The target was a putative endonuclease from Thorsellia anophelis.

Target sequence: MIIINDSTSNPITNTDWCLYMIEDRYESIYTGITNNLTKRFLAHQKGKGAKALRGKSPLRIVYVLTELTHKKAAQLEYKIKQLPRAQKLKIILGEFNPLELI

Starting nanobody, numbered sequentially along the chain: QVQLVESGGGLVQAGGSLRLSCAASGFTGDNYREAWYRQAPGKEREWVAAISTFSGVTRYADSVKGRFTISRDNAKNTVYLQMNSLKPEDTAVYYCNVNPLSSSTSGEKYWGQGTQVTVSA

Predicted starting complex, target first:
């Protein structure tokens, strides 16, 4: 279930950013942020996104955290990129709330 | 209205197998994590296994790796826990849990009522 706040999805909080994680063919986990996940993921799939994902298809999104401000998304991205794989998996499976990192 | 109903528990001898089911209803969307937890008498509830409905990524507690398998039937909106090589220490009430994956403060954890698993020596 994706939870969308009807009354605050757009204007007051500017929370149209998400943090996402992608698993590549080697089962490595890439972390990124965007305000348009559909467009960004398509770019990654076409090899026009992050260099780290180039040539590593198939790609799949394994985690999305929505309703972030750009500032929070950037802070989370920085912290999560430093984590070992085991802790990234805890985030992916809801065992650890990544907002506690910021 | 979200509901989670566990089934498939029972009494089994050590070394045996059980398959737990968690049927979910009332969910909208497809970006959440489903998990199994268990609580043995006198102990705190502990996580057992999880699966993302979005990606199918799975993870297991060390104590059950290689013995338990979590899976999902999207058509039935049902998550399963296949439990093999059961041990007496697996005796517990097993709970299904669903967490929506969102940036908002999490108050939207949903729990089933539990199903008893008893493993006799």

Binding was never measured; every structure and effect described here came from computational prediction.

The first mutant was Arg33→Lys + Ser103→Thr. In CDR1, Arg33 lay against the target's Leu93 and hydrogen-bonded to its backbone, while Ser103 in CDR3 bonded to the Thr66 and Glu67 backbones and touched Leu68. The pair was predicted to be deleterious. No reliable binding arrangement emerged, leaving no contacts to interpret.

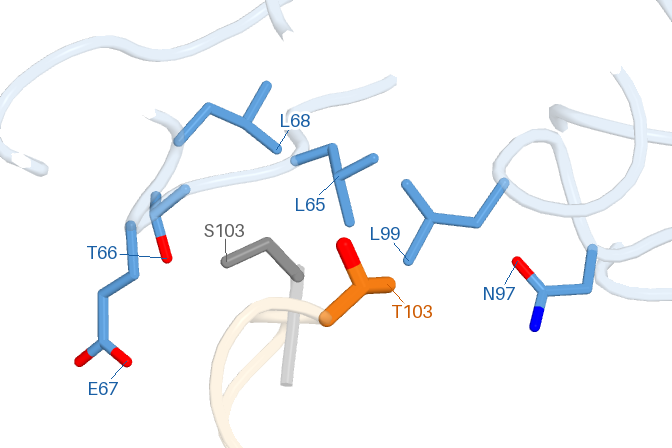
Ser103→Thr near Thr66, Glu67 and Leu68, with old side chains gray, new ones orange and target residues blue. Here and below, any dashes link polar atoms that lie close in one sampled model; the discussion ignores those that don't recur across predictions.

Ser55→Thr + Val57→Tyr altered CDR2, where Ser55 made a backbone hydrogen bond to the target's Arg60, both residues touched Val62, and Val57 also met Ile92. Predicted affinity was much higher, and this became the best design so far. Thr55 rested on Ile61 and Tyr57 on Arg60 and Val62, so the larger side chains probably covered this target strand better.

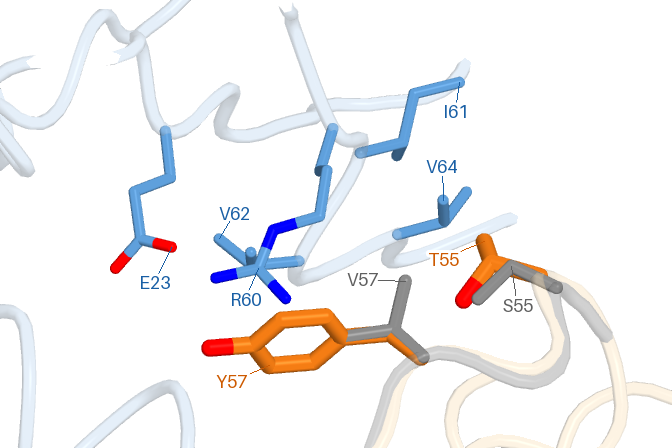
Ser55→Thr + Val57→Tyr by the target's Arg60, Ile61 and Val62, with the old binder overlaid on the new pose.

Ser102→Thr + Ser103→Gly changed two CDR3 serines that touched the target's Glu67; Ser103 also met Leu68 and paired its backbone with Thr66. The mutant was expected to be a far stronger binder, and both substitutions were kept. Thr102 still touched Glu67, and Gly103 retained only the backbone bond. The binder's Asn31 and Phe54 now reached Thr66, and Lys109 replaced Asn99 in bonding to the target's Gly94, suggesting that the loops had settled into a better fit.

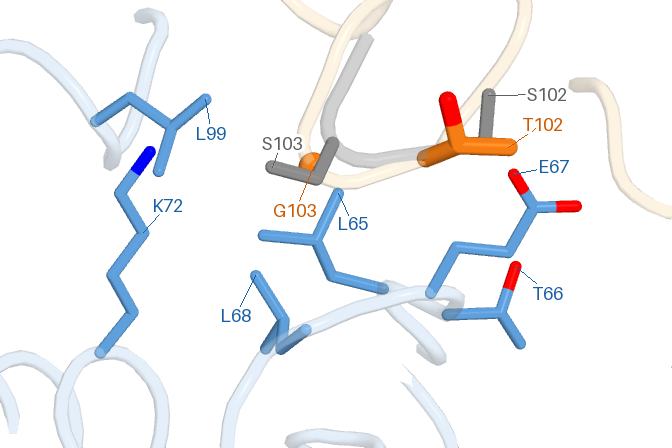
Ser102→Thr + Ser103→Gly beside the target's Thr66, Glu67 and Leu68.

In Arg33→Ile + Ser106→Gly, the outgoing arginine lay on the target's Leu93 and Gly94, and the serine hydrogen-bonded to Asn97. This mutant scored far below the best design so far. Both new residues only grazed the target, and the binder's Asn31 and Phe54 lost Thr66. New CDR2 contacts, including a salt bridge from Arg59 to the target's Glu23, apparently could not compensate.

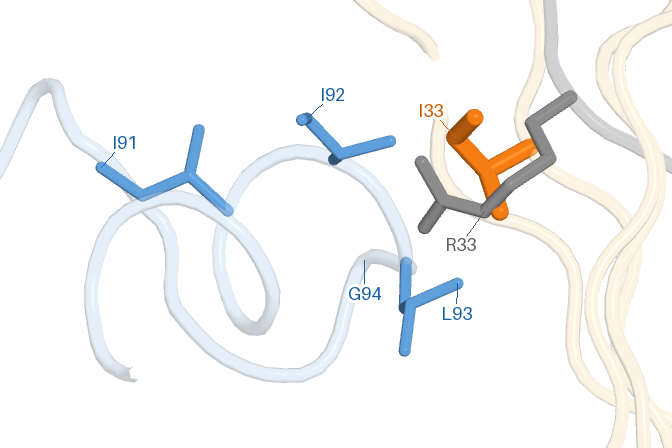
Arg33→Ile near the target's Ile92, Leu93 and Gly94.

Next came Leu101→Gln + Thr102→Ser in CDR3. Leu101 leaned on the target's Tyr63 and made backbone hydrogen bonds with Thr66, and Thr102 touched Glu67. The combination was predicted to diminish binding sharply. Yet Gln101 added a hydrogen bond to Tyr63, and Ser102 and Ser104 bonded to Glu67. Only the bond from Ser106 to the target's Asn97 disappeared, so the contacts explained the drop poorly.

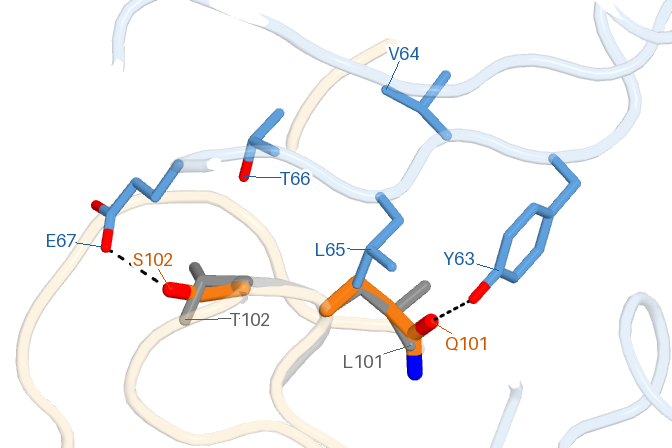
Leu101→Gln + Thr102→Ser along the target from Tyr63 to Glu67.

Arg33→Ile + Leu101→Gln recombined two earlier substitutions, replacing the side chains on the target's Leu93 and Gly94, and on Tyr63, respectively. Predicted affinity rose, making this the best design so far. Ile33 nestled against Tyr63 and Leu93, while Gln101 hydrogen-bonded to Tyr63 and preserved the backbone pairing with Thr66. The two may have complemented each other around the tyrosine, although their earlier setbacks could equally have come from the accompanying substitutions.

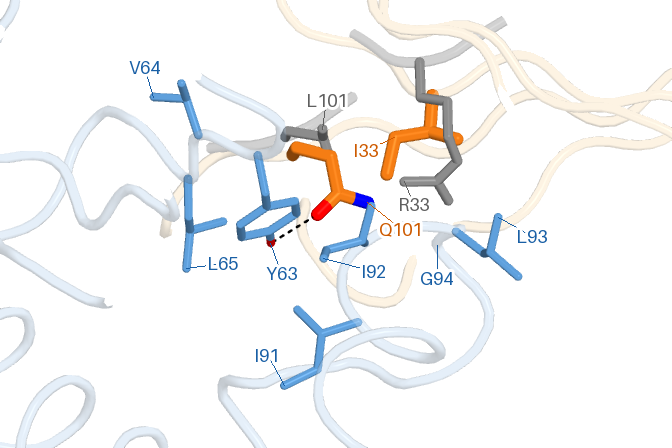
Arg33→Ile + Leu101→Gln around the target's Tyr63 and Leu93.

Ser52→Asn + Thr102→Ser paired a CDR2 position lacking any persistent target contact with the threonine on the target's Glu67. It was expected to be a weaker binder. Asn52 merely brushed Val62 and Tyr63. Ser102 and Ser104 again bonded to Glu67, but the binder lost the bonds from Asn31 to Thr66 and Lys109 to Gly94, perhaps a poor exchange.

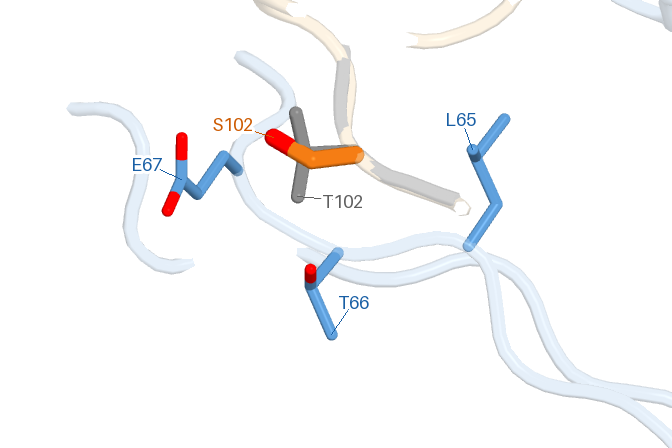
Thr102→Ser next to the target's Thr66 and Glu67.

With Phe54→Pro + Gly107→Thr, the binder gave up a ring lying on the target's Val64 and Thr66 and a glycine that skimmed Asn97. Predicted affinity was lower. Neither replacement held a lasting contact, and the bonds from Asn31 to Thr66 and Ser106 to Asn97 vanished. Lost aromatic packing was a plausible cause, as was stiffening of either loop.

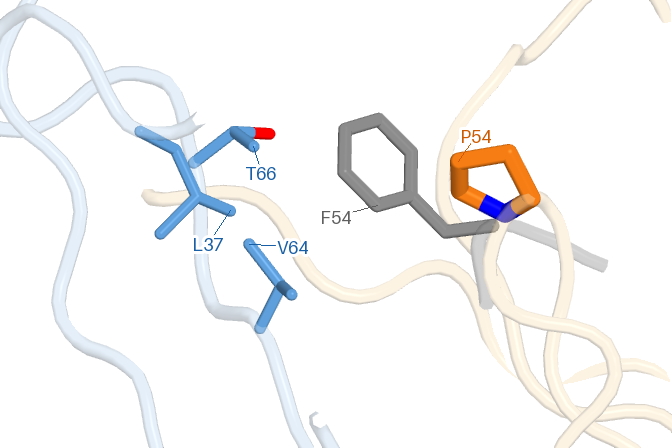
Phe54→Pro near the target's Val64 and Thr66.

Asn31→Glu + Ile33→Leu changed CDR1, where Asn31 hydrogen-bonded to the target's Val64 backbone and Thr66, and Ile33 touched Tyr63 and Leu93. The pair was predicted to be strongly deleterious. Glu31 made neither bond and brought its negative charge close to the target's Glu67. Leu33 kept Leu93 but missed Tyr63, suggesting that side-chain shape mattered as well as hydrophobicity.

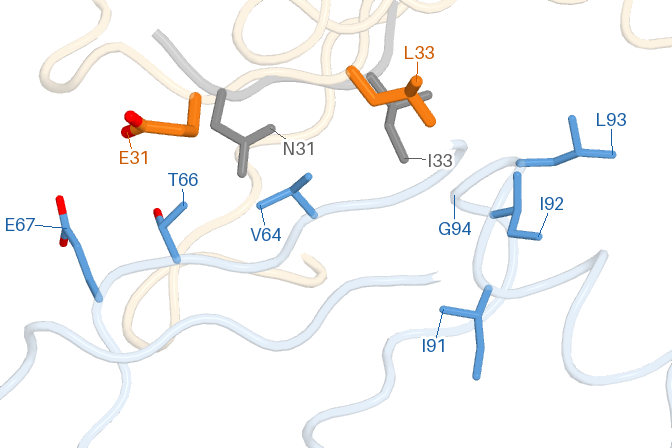
Asn31→Glu + Ile33→Leu with the target's Val64, Thr66, Glu67 and Leu93.

Asn31→Asp + Ile33→Leu replaced the same two residues, this time keeping the size of the side chain bonded to Val64 and Thr66. It too scored far below the best design so far. Asp31 held Thr66 but not the Val64 backbone, presumably because a carboxylate lacks the amide's hydrogen-bond donor. Leu33 again missed Tyr63, so either substitution could have been responsible.

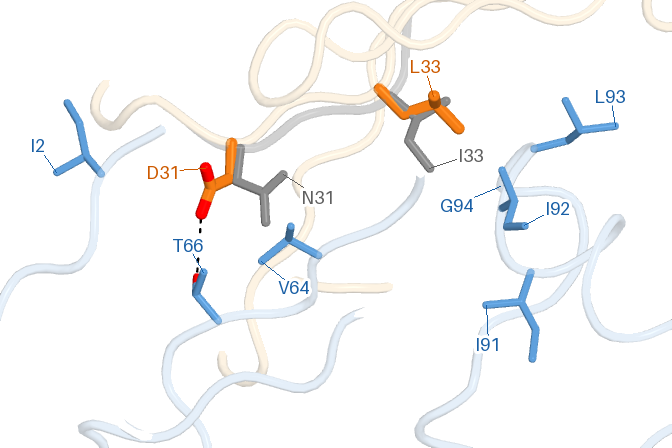
Asn31→Asp + Ile33→Leu with the target's Val64, Thr66 and Leu93.

Asn31→His + Gln101→Asp exchanged two amides that together bonded to the target's Tyr63, Val64 and Thr66. Predicted affinity fell steeply. The binder could not be placed reliably, so disruption of that network remained only a guess.

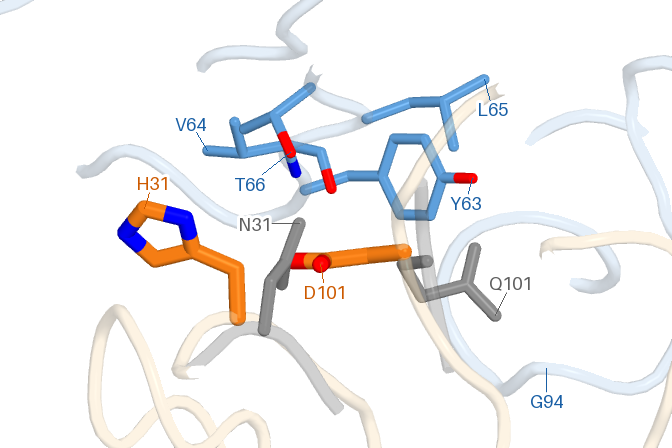
Asn31→His + Gln101→Asp near the target's Tyr63, Val64 and Thr66.

Ile33→Gln + Thr102→Ser swapped the isoleucine on the target's Tyr63 and Leu93 and the threonine on Glu67. A much weaker binder was expected. Gln33 kept Tyr63 but traded Leu93 packing for bonds to the Ile92 and Gly94 backbones, and Ser102 bonded to Glu67. All three Thr102→Ser mutants had fallen behind, hinting that threonine's methyl group was worth more than the extra hydrogen bonds, though that substitution was never tested alone.

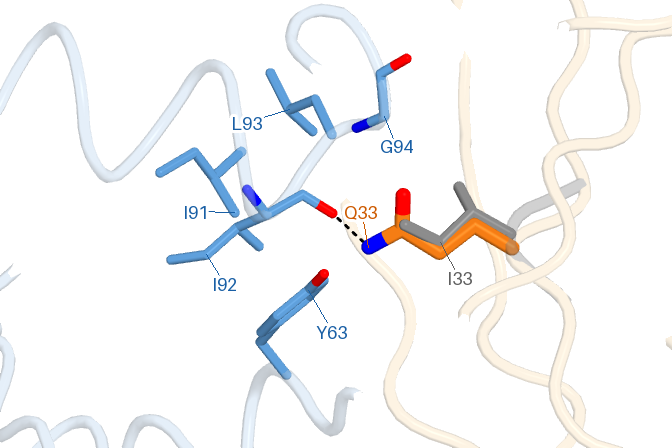
Ile33→Gln among the target's Tyr63, Ile92, Leu93 and Gly94.

Asn31→Ala + Thr102→Asn removed the amide bonded to the target's Val64 and Thr66, along with the threonine against Glu67. This was predicted to diminish binding greatly. No dependable complex was obtained, although alanine could not have made the asparagine's side-chain bonds in any orientation.

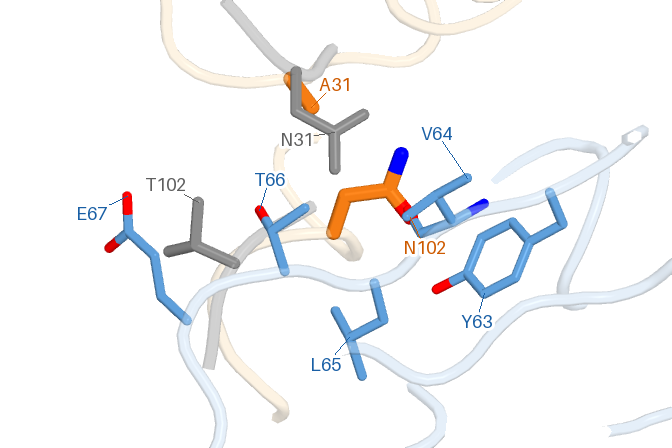
Asn31→Ala + Thr102→Asn near the target's Val64, Thr66 and Glu67, overlaid on the earlier design's pose.

In Thr55→Met + Tyr57→Asn, the original threonine touched the target's Ile61, and the tyrosine spanned Arg60, Val62 and Ile92. The mutant scored below the best design so far. Met55 kept Ile61, but Asn57 hardly reached the surface, and the binder's Arg59 came near the like-charged Arg60. The small amide probably could not replace the broad ring.

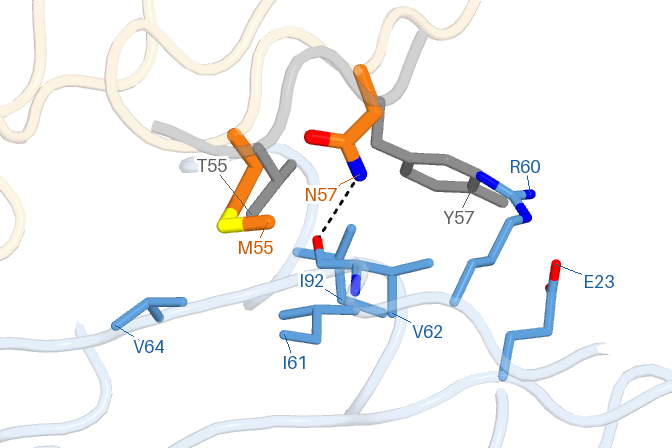
Thr55→Met + Tyr57→Asn by the target's Arg60, Ile61, Val62 and Ile92.

Arg59→Lys + Gln101→Met involved the CDR2 arginine on the target's Leu93 and the glutamine bonded to Tyr63 and Thr66. Predicted affinity was far lower. Lys59 still touched Leu93, and Met101 kept the packing and backbone pairing but lost the hydrogen bond to Tyr63. That loss may have contributed, as may the broken bond from Ser106 to the target's Asn97.

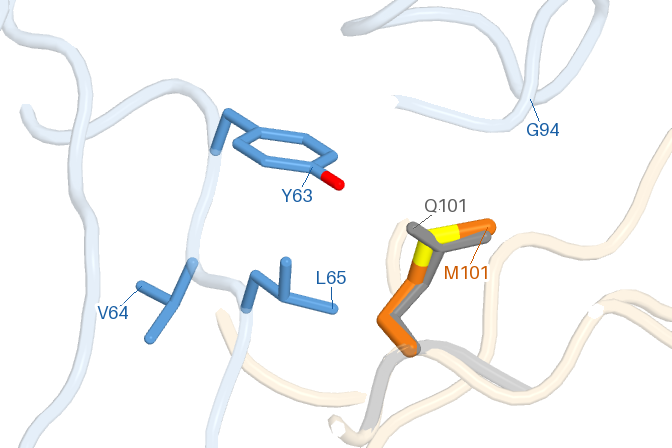
Gln101→Met beside the target's Tyr63, Val64 and Leu65.

Asn31→Tyr + Phe54→His replaced two residues that met the target's Val64 and Thr66, one by hydrogen bonding and one by packing. The pair was predicted to be highly deleterious. Tyr31 lay on both without bonding, and His54 made no stable contact, so a single ring apparently could not do both jobs.

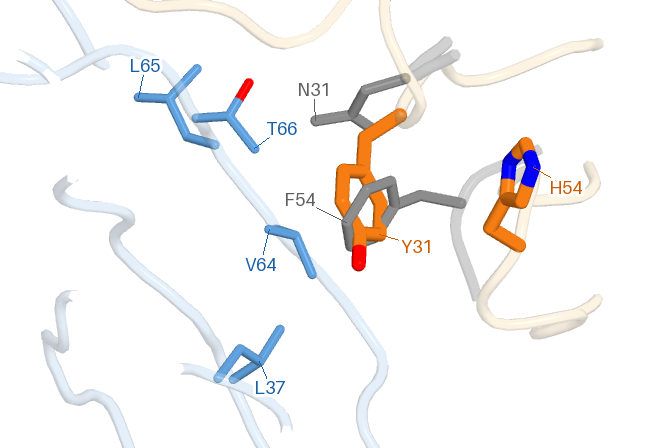
Asn31→Tyr + Phe54→His over the target's Val64 and Thr66.

The best design overall carried Arg33→Ile + Ser55→Thr + Val57→Tyr + Leu101→Gln + Ser102→Thr + Ser103→Gly. Its interface was modelled confidently, and its predicted affinity was far above that of the starting nanobody.

Final sequence: QVQLVESGGGLVQAGGSLRLSCAASGFTGDNYIEAWYRQAPGKEREWVAAISTFTGYTRYADSVKGRFTISRDNAKNTVYLQMNSLKPEDTAVYYCNVNPQTGSTSGEKYWGQGTQVTVSA

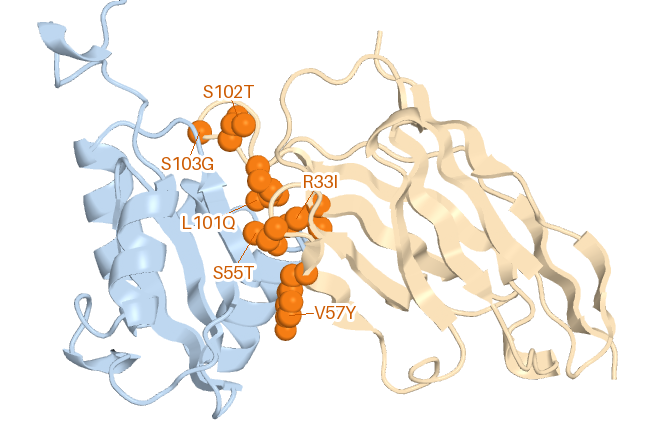
The final complex, with the target pale blue, the binder pale orange and substituted side chains as orange spheres.

The predictions favored a binder that followed the target's Arg60–Thr66 strand while covering the helical Ile92 and Leu93. Along the strand, they favored amides at binder positions 31 and 101, with backbone pairing from 101 and 103 to Thr66. Packing came from aromatic rings at 54 and 57, threonines at 55 and 102, and an isoleucine at 33 bridging the target's Tyr63 and Leu93. The binder's Trp47 and Arg59 also covered Leu93, Gly103 suited the CDR3 loop, and Ser106 and Lys109 bonded to the target's Asn97 and Gly94.

The predictions disfavored replacing Asn31, whether with acidic, aromatic or small residues, as well as losing Phe54 or Tyr57, putting leucine or glutamine at 33, and trimming Thr102 to serine. Extra hydrogen bonds to the target's Glu67 brought no evident reward. Because every mutant carried two substitutions, these preferences remained inferences from pairs.